Researcher: The target is a Lachnospiraceae protein of the AcrIIA9 family of Cas9 inhibitors, and the binder is a nanobody.

Target sequence: MFDLFGEMTAEEINKTAEGLKNEGDTENVYALAKENGISKEFVEMYLQGDIPALCDAMTAAVGKLDVEMGEKDVKAYSRKIPAEPIVEYLKQKAMEDEAVAVKIREKGKSLAGCLKHVESEARKKVSREKPYLADAVVYRMARDYYMKEAVK

Starting nanobody: QVQLVESGGGLVQAGDSLRLSCAASGRTFSKYLMGWFRQALGKEREFVAVISRSGRSTYYTDSVKGRFTISRDNAKNTVYLQMNSLKPEDTAVYYCARVRGYGGTSFDDELFYNYWGQGTQVTVSS

Predicted starting complex, target first:
Amino acid sequence: MFDLFGEMTAEEINKTAEGLKNEGDTENVYALAKENGISKEFVEMYLQGDIPALCDAMTAAVGKLDVEMGEKDVKAYSRKIPAEPIVEYLKQKAMEDEAVAVKIREKGKSLAGCLKHVESEARKKVSREKPYLADAVVYRMARDYYMKEAVK
Amino acid sequence: QVQLVESGGGLVQAGDSLRLSCAASGRTFSKYLMGWFRQALGKEREFVAVISRSGRSTYYTDSVKGRFTISRDNAKNTVYLQMNSLKPEDTAVYYCARVRGYGGTSFDDELFYNYWGQGTQVTVSS
């Protein structure tokens, strides 16, 4: 995933879009947006000058999660840990808190990595006597994955 | 802090028209996209229409295209929904909403709206 432009922050997306727009390369503005989960309707508004940038930090985070939902690794982990409720939670947190949004777009962080982390942490906490986890505990595990400092 | 107050709802007969208004507080109204959603009894709230900051671009859910028109008056901090050829299926509470920013996946997702009015009831009898 992210084959055309690589992993990008919201700022990098917007700088790239500005450069492409200034060169008249509208085809690649649409390609950039598609790869990053930004609708063509927002591209049209951007090219018309009706919005000042292609995305912001919060909407870029949601777009990344949407694109990542289609990845094979995410689908594989969904059989063990349902991805959709976790993604809905993360989208809500990204739209509430820019710091969360920035971390979702941090290079090296991925939804597949998040689900792997949640699976690993959940396995540590379940037992024969307590075979379930509250949804809130699972969601906190997912948030914690993103909020940790990346290891270089 | 923004407040959105809808008005203009009521009871009408099929084929009638209504015009909803949404008055917005604050000094930044013209900087935001504005939308309308509706919620029928027992259903999820659904997207109706959205309008760009300038009013130049509008988008509608398929079931209202050609019948409903969204517009705005930035001098009056007001967004409108002109509803023509009303059907019983249009019966719902109608909500005005403000788009948080830009660059989302879709205009029809409530996630991207951060301020909501209290709603106004529209009832269309057959």

Where do they meet?

Modeller: The site includes target helix residues Glu41, Phe42, Met45, Thr59, Val62 and Met95, and target loops around Ser39 and Asp50. Every structure and binding outcome here comes from computation, not experiment. Numbering is sequential along each chain, rather than by an antibody scheme. All mutations are in the nanobody, and each variant is made from and compared with the baseline, the best design so far.

Researcher: Consider glycine in place of Tyr102. Does it raise, lower or preserve binding?

Modeller: It sharply lowers predicted binding. This CDR3 tyrosine rests against target Phe42, Ile51, Pro52, Ala53 and Cys55. With glycine no reliable pose emerges, suggesting that the ring anchors the loop on this largely nonpolar patch.

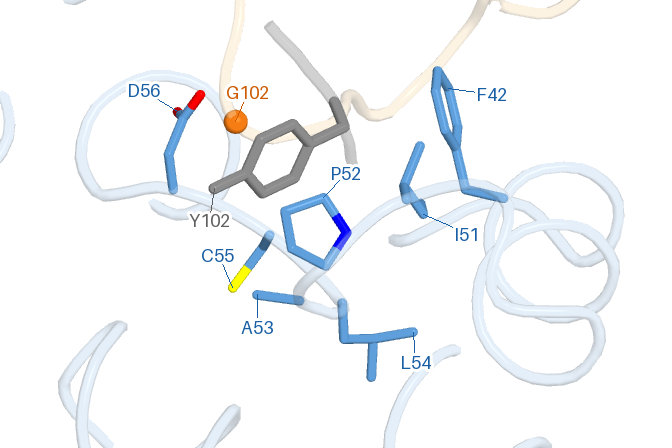
Glycine (orange) in place of Tyr102 (gray), overlaid on the earlier pose, with target residues including Phe42, Ile51 and Pro52 in blue. These views use one predicted model apiece and draw its polar contacts as dashes; the text goes by what most predictions agree on, which may be fewer bonds.

Researcher: Can asparagine in place of Arg53 out-bind the baseline?

Modeller: No, the prediction is roughly a tie. The CDR2 arginine hydrogen-bonds to the backbone of target Asp50, while asparagine only grazes that loop, so the bond seems dispensable.

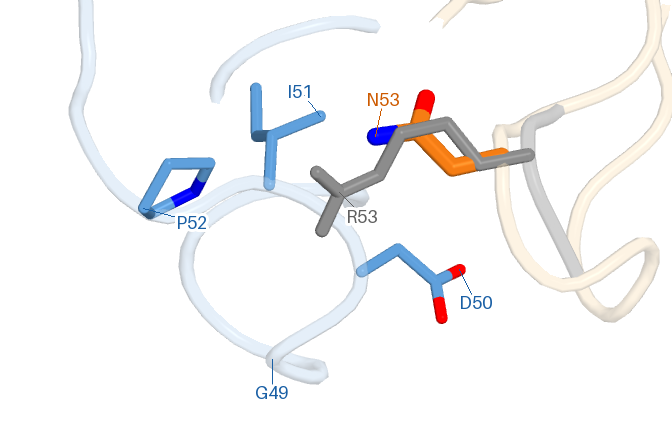
Asparagine in place of Arg53, with target Gly49 through Pro52.

Researcher: Characterise the combined effect of phenylalanine in place of Leu33, glutamate in place of Gly103, leucine in place of Ser106 and glycine in place of Leu111.

Modeller: Strongly unfavourable: modelled binding suffers, and the pose becomes uncertain. Leu111 lies against target Val62, Lys91, Gln92 and Met95, a surface glycine cannot cover. The other mutations add bulk near the target, so the cause may be shared.

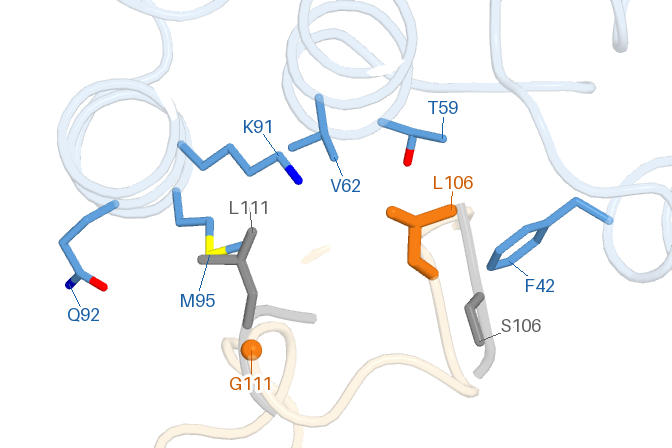
Glycine in place of Leu111 and leucine in place of Ser106, with target Phe42, Val62, Lys91 and Met95.

Researcher: Does tyrosine in place of Ser52 compromise binding?

Modeller: Yes, severely, in the prediction. This CDR2 serine sits against target Met45 and hydrogen-bonds to target Asp50. The variant has no convincing placement, perhaps because the ring cannot fit there.

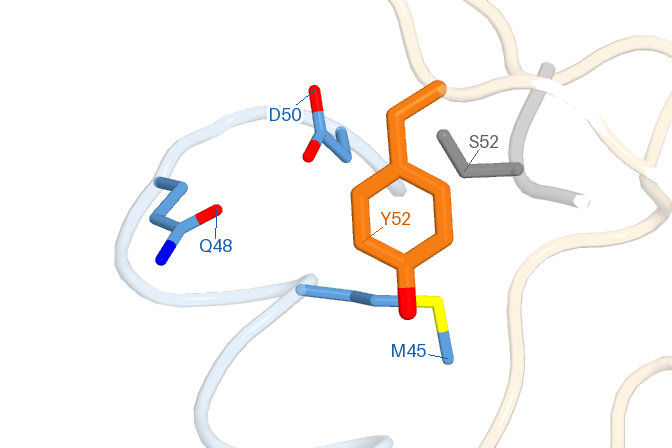
Tyrosine in place of Ser52, with target Met45, Gln48 and Asp50.

Researcher: Does the variant with lysine in place of Arg56 gain or lose affinity?

Modeller: Neither; predicted affinity is about the same. Both side chains are positive and only brush target Asp50, which gains a hydrogen bond with the backbone of binder Ser54. The starting design remains the baseline.

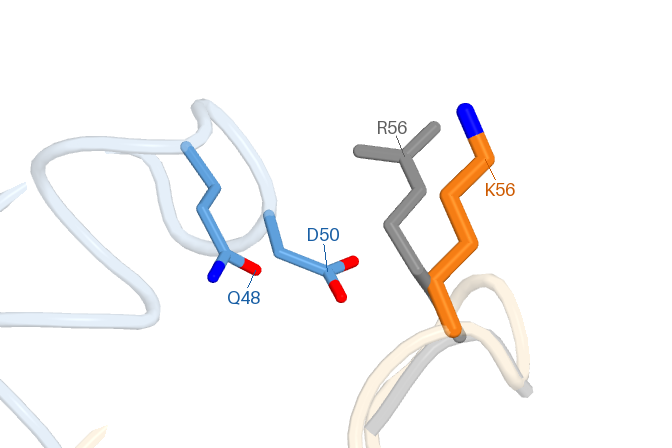
Lysine in place of Arg56, with target Gln48 and Asp50.

Researcher: Up, down or flat: binding with methionine in place of Arg53?

Modeller: Up, as computed, and Met53 joins the baseline. Arginine's hydrogen bond gives way to light contact with target Asp50, Ile51 and Pro52. Binder Ser52 loses its bond to target Asp50, while binder Arg56 gains a salt bridge to it. That pairing, or a nonpolar side chain beside nonpolar neighbours, may explain the gain.

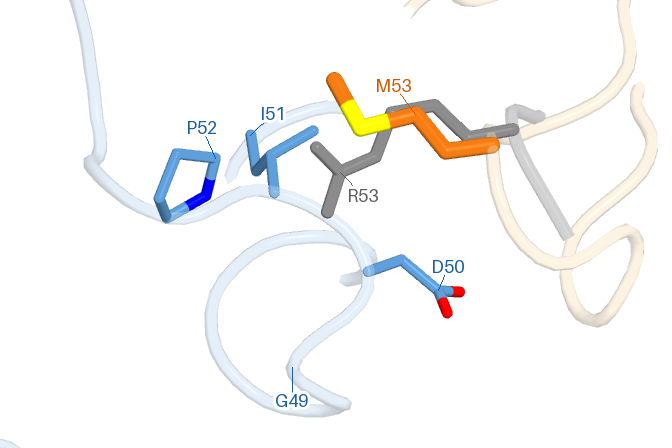
Methionine in place of Arg53, with target Gly49 through Pro52.

Researcher: Consider alanine in place of both Ser54 and Arg56, serine in place of Gly104 and arginine in place of Ser106. What happens to binding?

Modeller: Predicted binding falls steeply, with no dependable pose. The alanines remove the hydroxyl and charge that engage target Asp50, while the other mutations enlarge CDR3 beside target Ser39. Their effects cannot be separated.

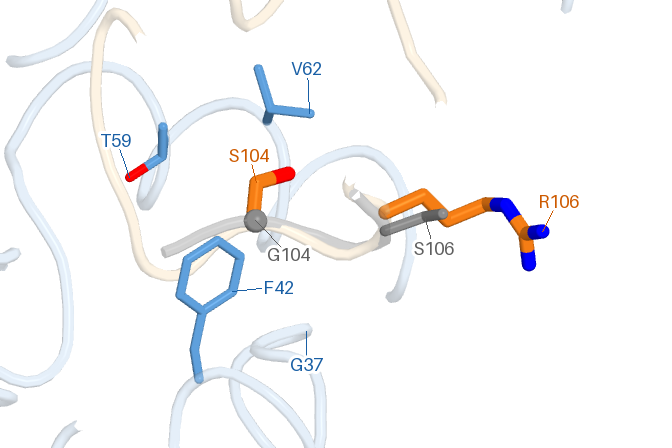
Serine in place of Gly104 and arginine in place of Ser106, with target Gly37, Phe42, Thr59 and Val62.

Researcher: Can a variant out-bind the baseline with phenylalanine in place of Tyr59, glycine in place of Tyr102, leucine in place of Phe107 and isoleucine in place of Leu111?

Modeller: No, it is predicted to fall short. Phe59 lacks tyrosine's hydrogen bonds to target Glu41 and Glu44, and Ile111 loses target Gln92 and Met95, though Leu107 keeps its position's partners. Gly102 gives up the ring's packing but forms a backbone bond with target Asp56. A pose can therefore survive without that ring, though why it does here is unclear.

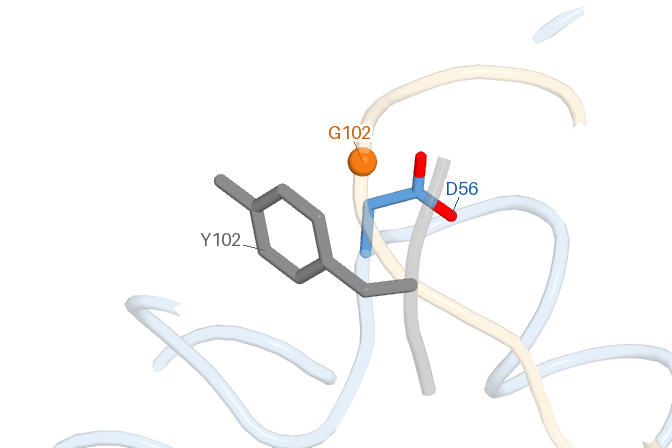
Glycine in place of Tyr102, with the old binder overlaid on the new pose beside target Asp56.

Researcher: Characterise the effect of isoleucine in place of Phe112.

Modeller: Unfavourable: computed binding suffers. The CDR3 phenylalanine reaches target Thr59, Val62 and Met95, whereas isoleucine meets target Phe42 instead. The shorter, branched side chain probably cannot span the same helical surface.

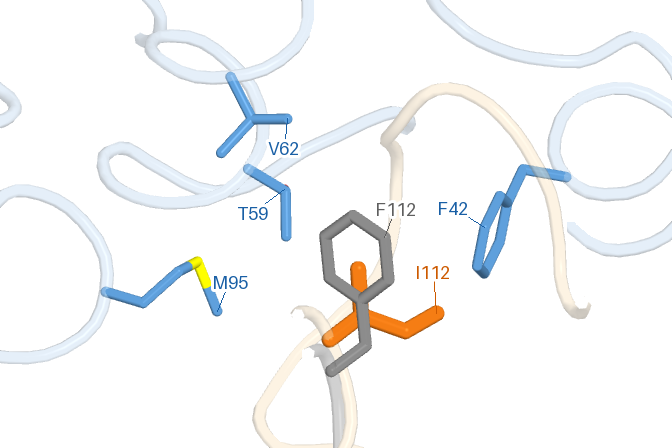
Isoleucine in place of Phe112, with target Phe42, Thr59, Val62 and Met95.

Researcher: Does arginine in place of Ser57 compromise binding?

Modeller: Yes, it is predicted to. The serine touches target Met45 and hydrogen-bonds to target Gln48 and Asp50. Arginine merely leans on that glutamine, although binder Ser52 regains its bond to the aspartate. A short, well-placed hydroxyl seems more useful here than added positive charge.

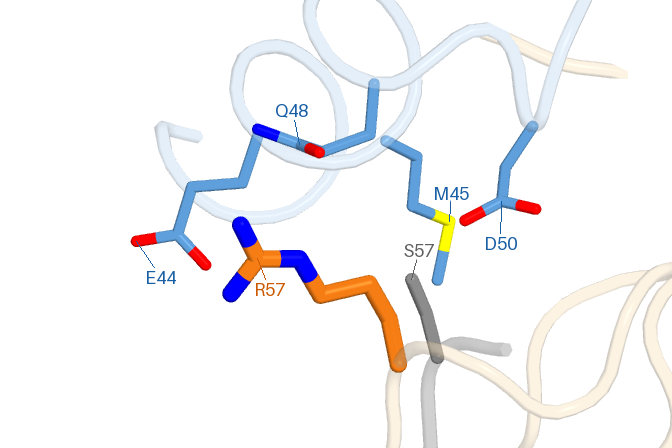
Arginine in place of Ser57, with target Glu44, Met45, Gln48 and Asp50.

Researcher: Is affinity gained or lost with histidine in place of both Arg56 and Phe112, isoleucine in place of Gly103 and methionine in place of Gly104?

Modeller: Much predicted affinity is lost, and no trustworthy pose remains. Replacing both glycines may crowd CDR3 against the target, but removing the arginine that pairs with target Asp50, or changing the ring against target Val62, could also matter.

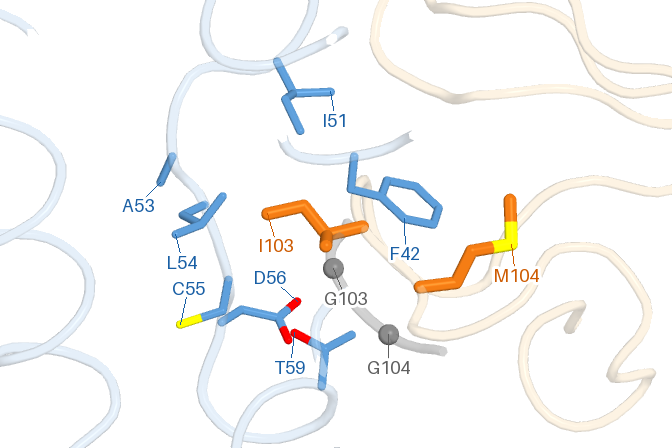
Isoleucine in place of Gly103 and methionine in place of Gly104, with target Phe42, Leu54, Cys55 and Thr59.

Researcher: Up, down or flat: binding with valine in place of Thr105?

Modeller: Essentially flat, as modelled. Swapping a hydroxyl for a methyl shifts contact from target Asp66 to target Thr59 and Val62, and binder Gly104 gains a backbone bond with target Leu54. These changes apparently balance, and threonine stays.

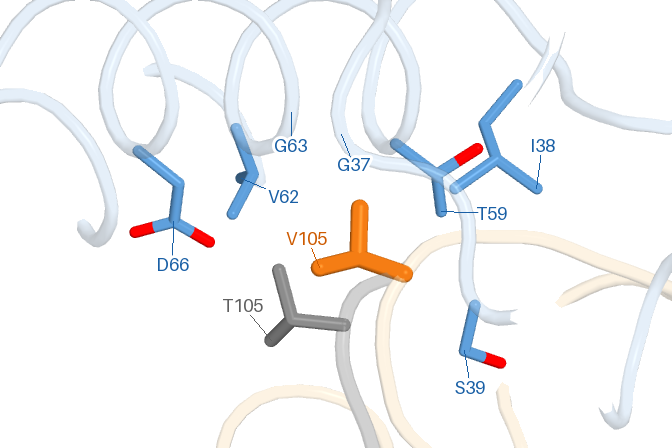
Valine in place of Thr105, with target Thr59, Val62 and Asp66.

Researcher: Consider valine in place of Tyr59. Is binding raised, lowered or preserved?

Modeller: Roughly preserved, in the prediction. Valine still touches target Glu41 but loses tyrosine's hydrogen bonds and its contact with target Met45. The contacts do not explain why this costs so little. Tyrosine stays.

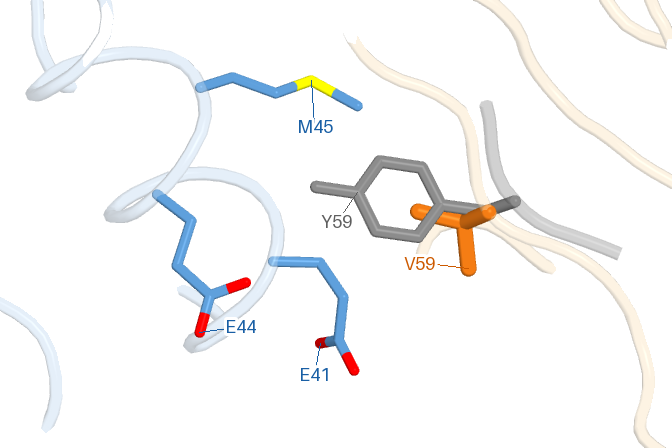
Valine in place of Tyr59, with target Glu41, Glu44 and Met45.

Researcher: Can a variant out-bind the baseline with lysine in place of Ser52, asparagine in place of Ser57, threonine in place of Gly103 and aspartate in place of Thr105?

Modeller: No, predicted binding falls far short, leaving the pose unresolved. Thr105 lies against target Asp66, so aspartate could be repelled, while larger replacements for the serines could disturb the fit around target Asp50. No single cause is isolated.

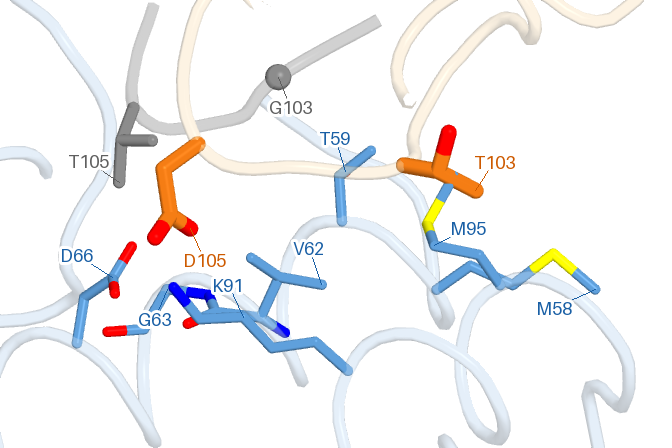
Aspartate in place of Thr105 and threonine in place of Gly103, overlaid on the earlier pose, with target Thr59, Val62 and Asp66.

Researcher: Characterise the effect of alanine in place of Gly104.

Modeller: Favourable: predicted binding improves, and Ala104 joins Met53 in the baseline. Alanine keeps the backbone bond with target Ser39, bonds further to that residue and meets target Phe42, as binder Leu33 now does too. The methyl plausibly fills a small gap beside the ring.

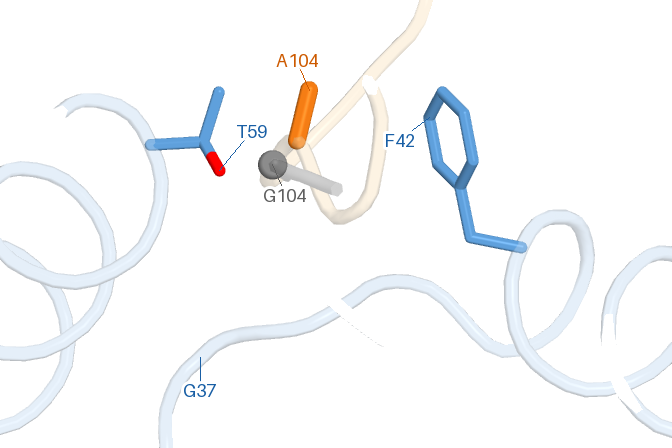
Alanine in place of Gly104, with target Gly37, Phe42 and Thr59.

Researcher: Is binding compromised by threonine in place of Ser54, isoleucine in place of Ser57 and glycine in place of both Arg56 and Ala104?

Modeller: Yes, modelled binding weakens. Thr54 still bonds to target Asp50, but Gly56 loses the salt bridge, and Ile57 trades hydrogen bonds for packing. Gly104 also gives up target Phe42, undoing the previous gain, so both loops may contribute.

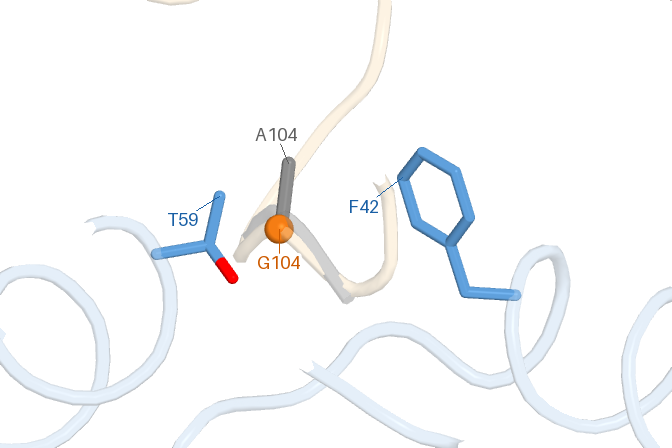
Glycine in place of Ala104, with target Phe42 and Thr59.

Researcher: Does the variant with glycine in place of Ser52 gain or lose affinity?

Modeller: Neither; computed affinity is largely conserved, and the baseline stands. Glycine scarcely reaches target Asp50, but the backbones of binder Met53 and Ser54 gain hydrogen bonds to it, which may compensate.

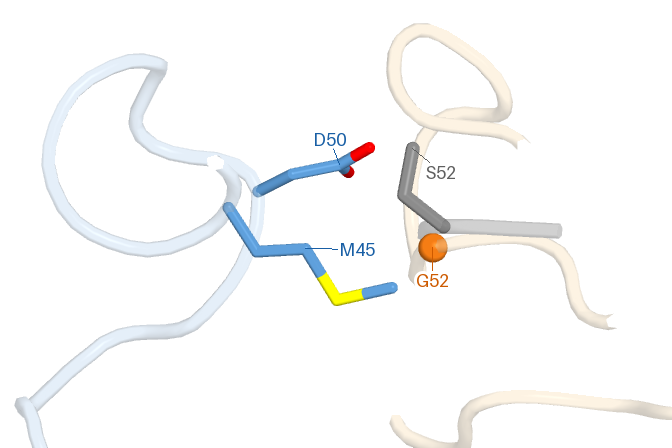
Glycine in place of Ser52, with target Met45 and Asp50.

Researcher: Up, down or flat: binding with histidine in place of Tyr32, glycine in place of Ser52, valine in place of Phe107 and leucine in place of Phe112?

Modeller: Up, by prediction, and all four are kept. CDR2 again gains backbone bonds to target Asp50, while position 32 in CDR1 has no lasting contact either way. Val107 keeps target Glu41 and Phe42 but loses target Met45. Leu112 leaves target Thr59, Val62 and Met95 for target Phe42, and binder Leu111 loses target Val62. The contacts do not explain the gain: Gly52 alone ties, and a similar shift with Ile112 fares worse.

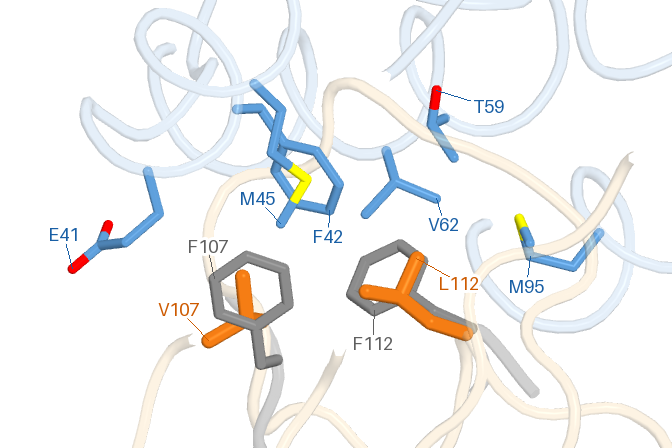
Valine in place of Phe107 and leucine in place of Phe112, with target Glu41, Phe42, Met45, Val62 and Met95.

Researcher: Which design is best overall?

Modeller: That last variant, which is predicted to bind far better than the start, with a confidently modelled interface. It carries His32, Gly52, Met53, Ala104, Val107 and Leu112.

Final sequence: QVQLVESGGGLVQAGDSLRLSCAASGRTFSKHLMGWFRQALGKEREFVAVIGMSGRSTYYTDSVKGRFTISRDNAKNTVYLQMNSLKPEDTAVYYCARVRGYGATSVDDELLYNYWGQGTQVTVSS

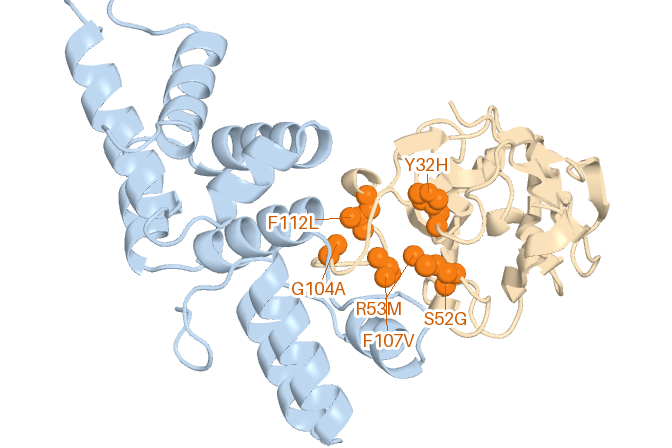
The final complex, with the target pale blue, the binder pale orange and side chains that differ from the start as orange spheres.

Researcher: What does this target want from a binder?

Modeller: The predictions favour hydrogen bonds from CDR2 around target Asp50, and nonpolar contact from CDR3 around target Phe42 and Met95.

In CDR2, that means a small residue at 52, methionine at 53 and serine at 57. Ser54 and a positive residue at 56 also seem useful, though they are lost only alongside other mutations. Position 59 tolerates tyrosine or valine.

In CDR3, the predictions favour tyrosine at 102 and alanine at 104, and accept threonine or valine at 105. Binder Arg100 and Leu111 cover target Met95. Valine at 107 and leucine at 112 are supported only together with His32 and Gly52.

They argue against a bulky residue at 52, arginine at 57, glycine at 102 and isoleucine at 112. Less certainly, since the evidence comes from combined mutations, they also discourage enlarging binder Gly103 or Ser106, stripping the side chain from binder Leu111, or placing a negative charge beside target Asp66.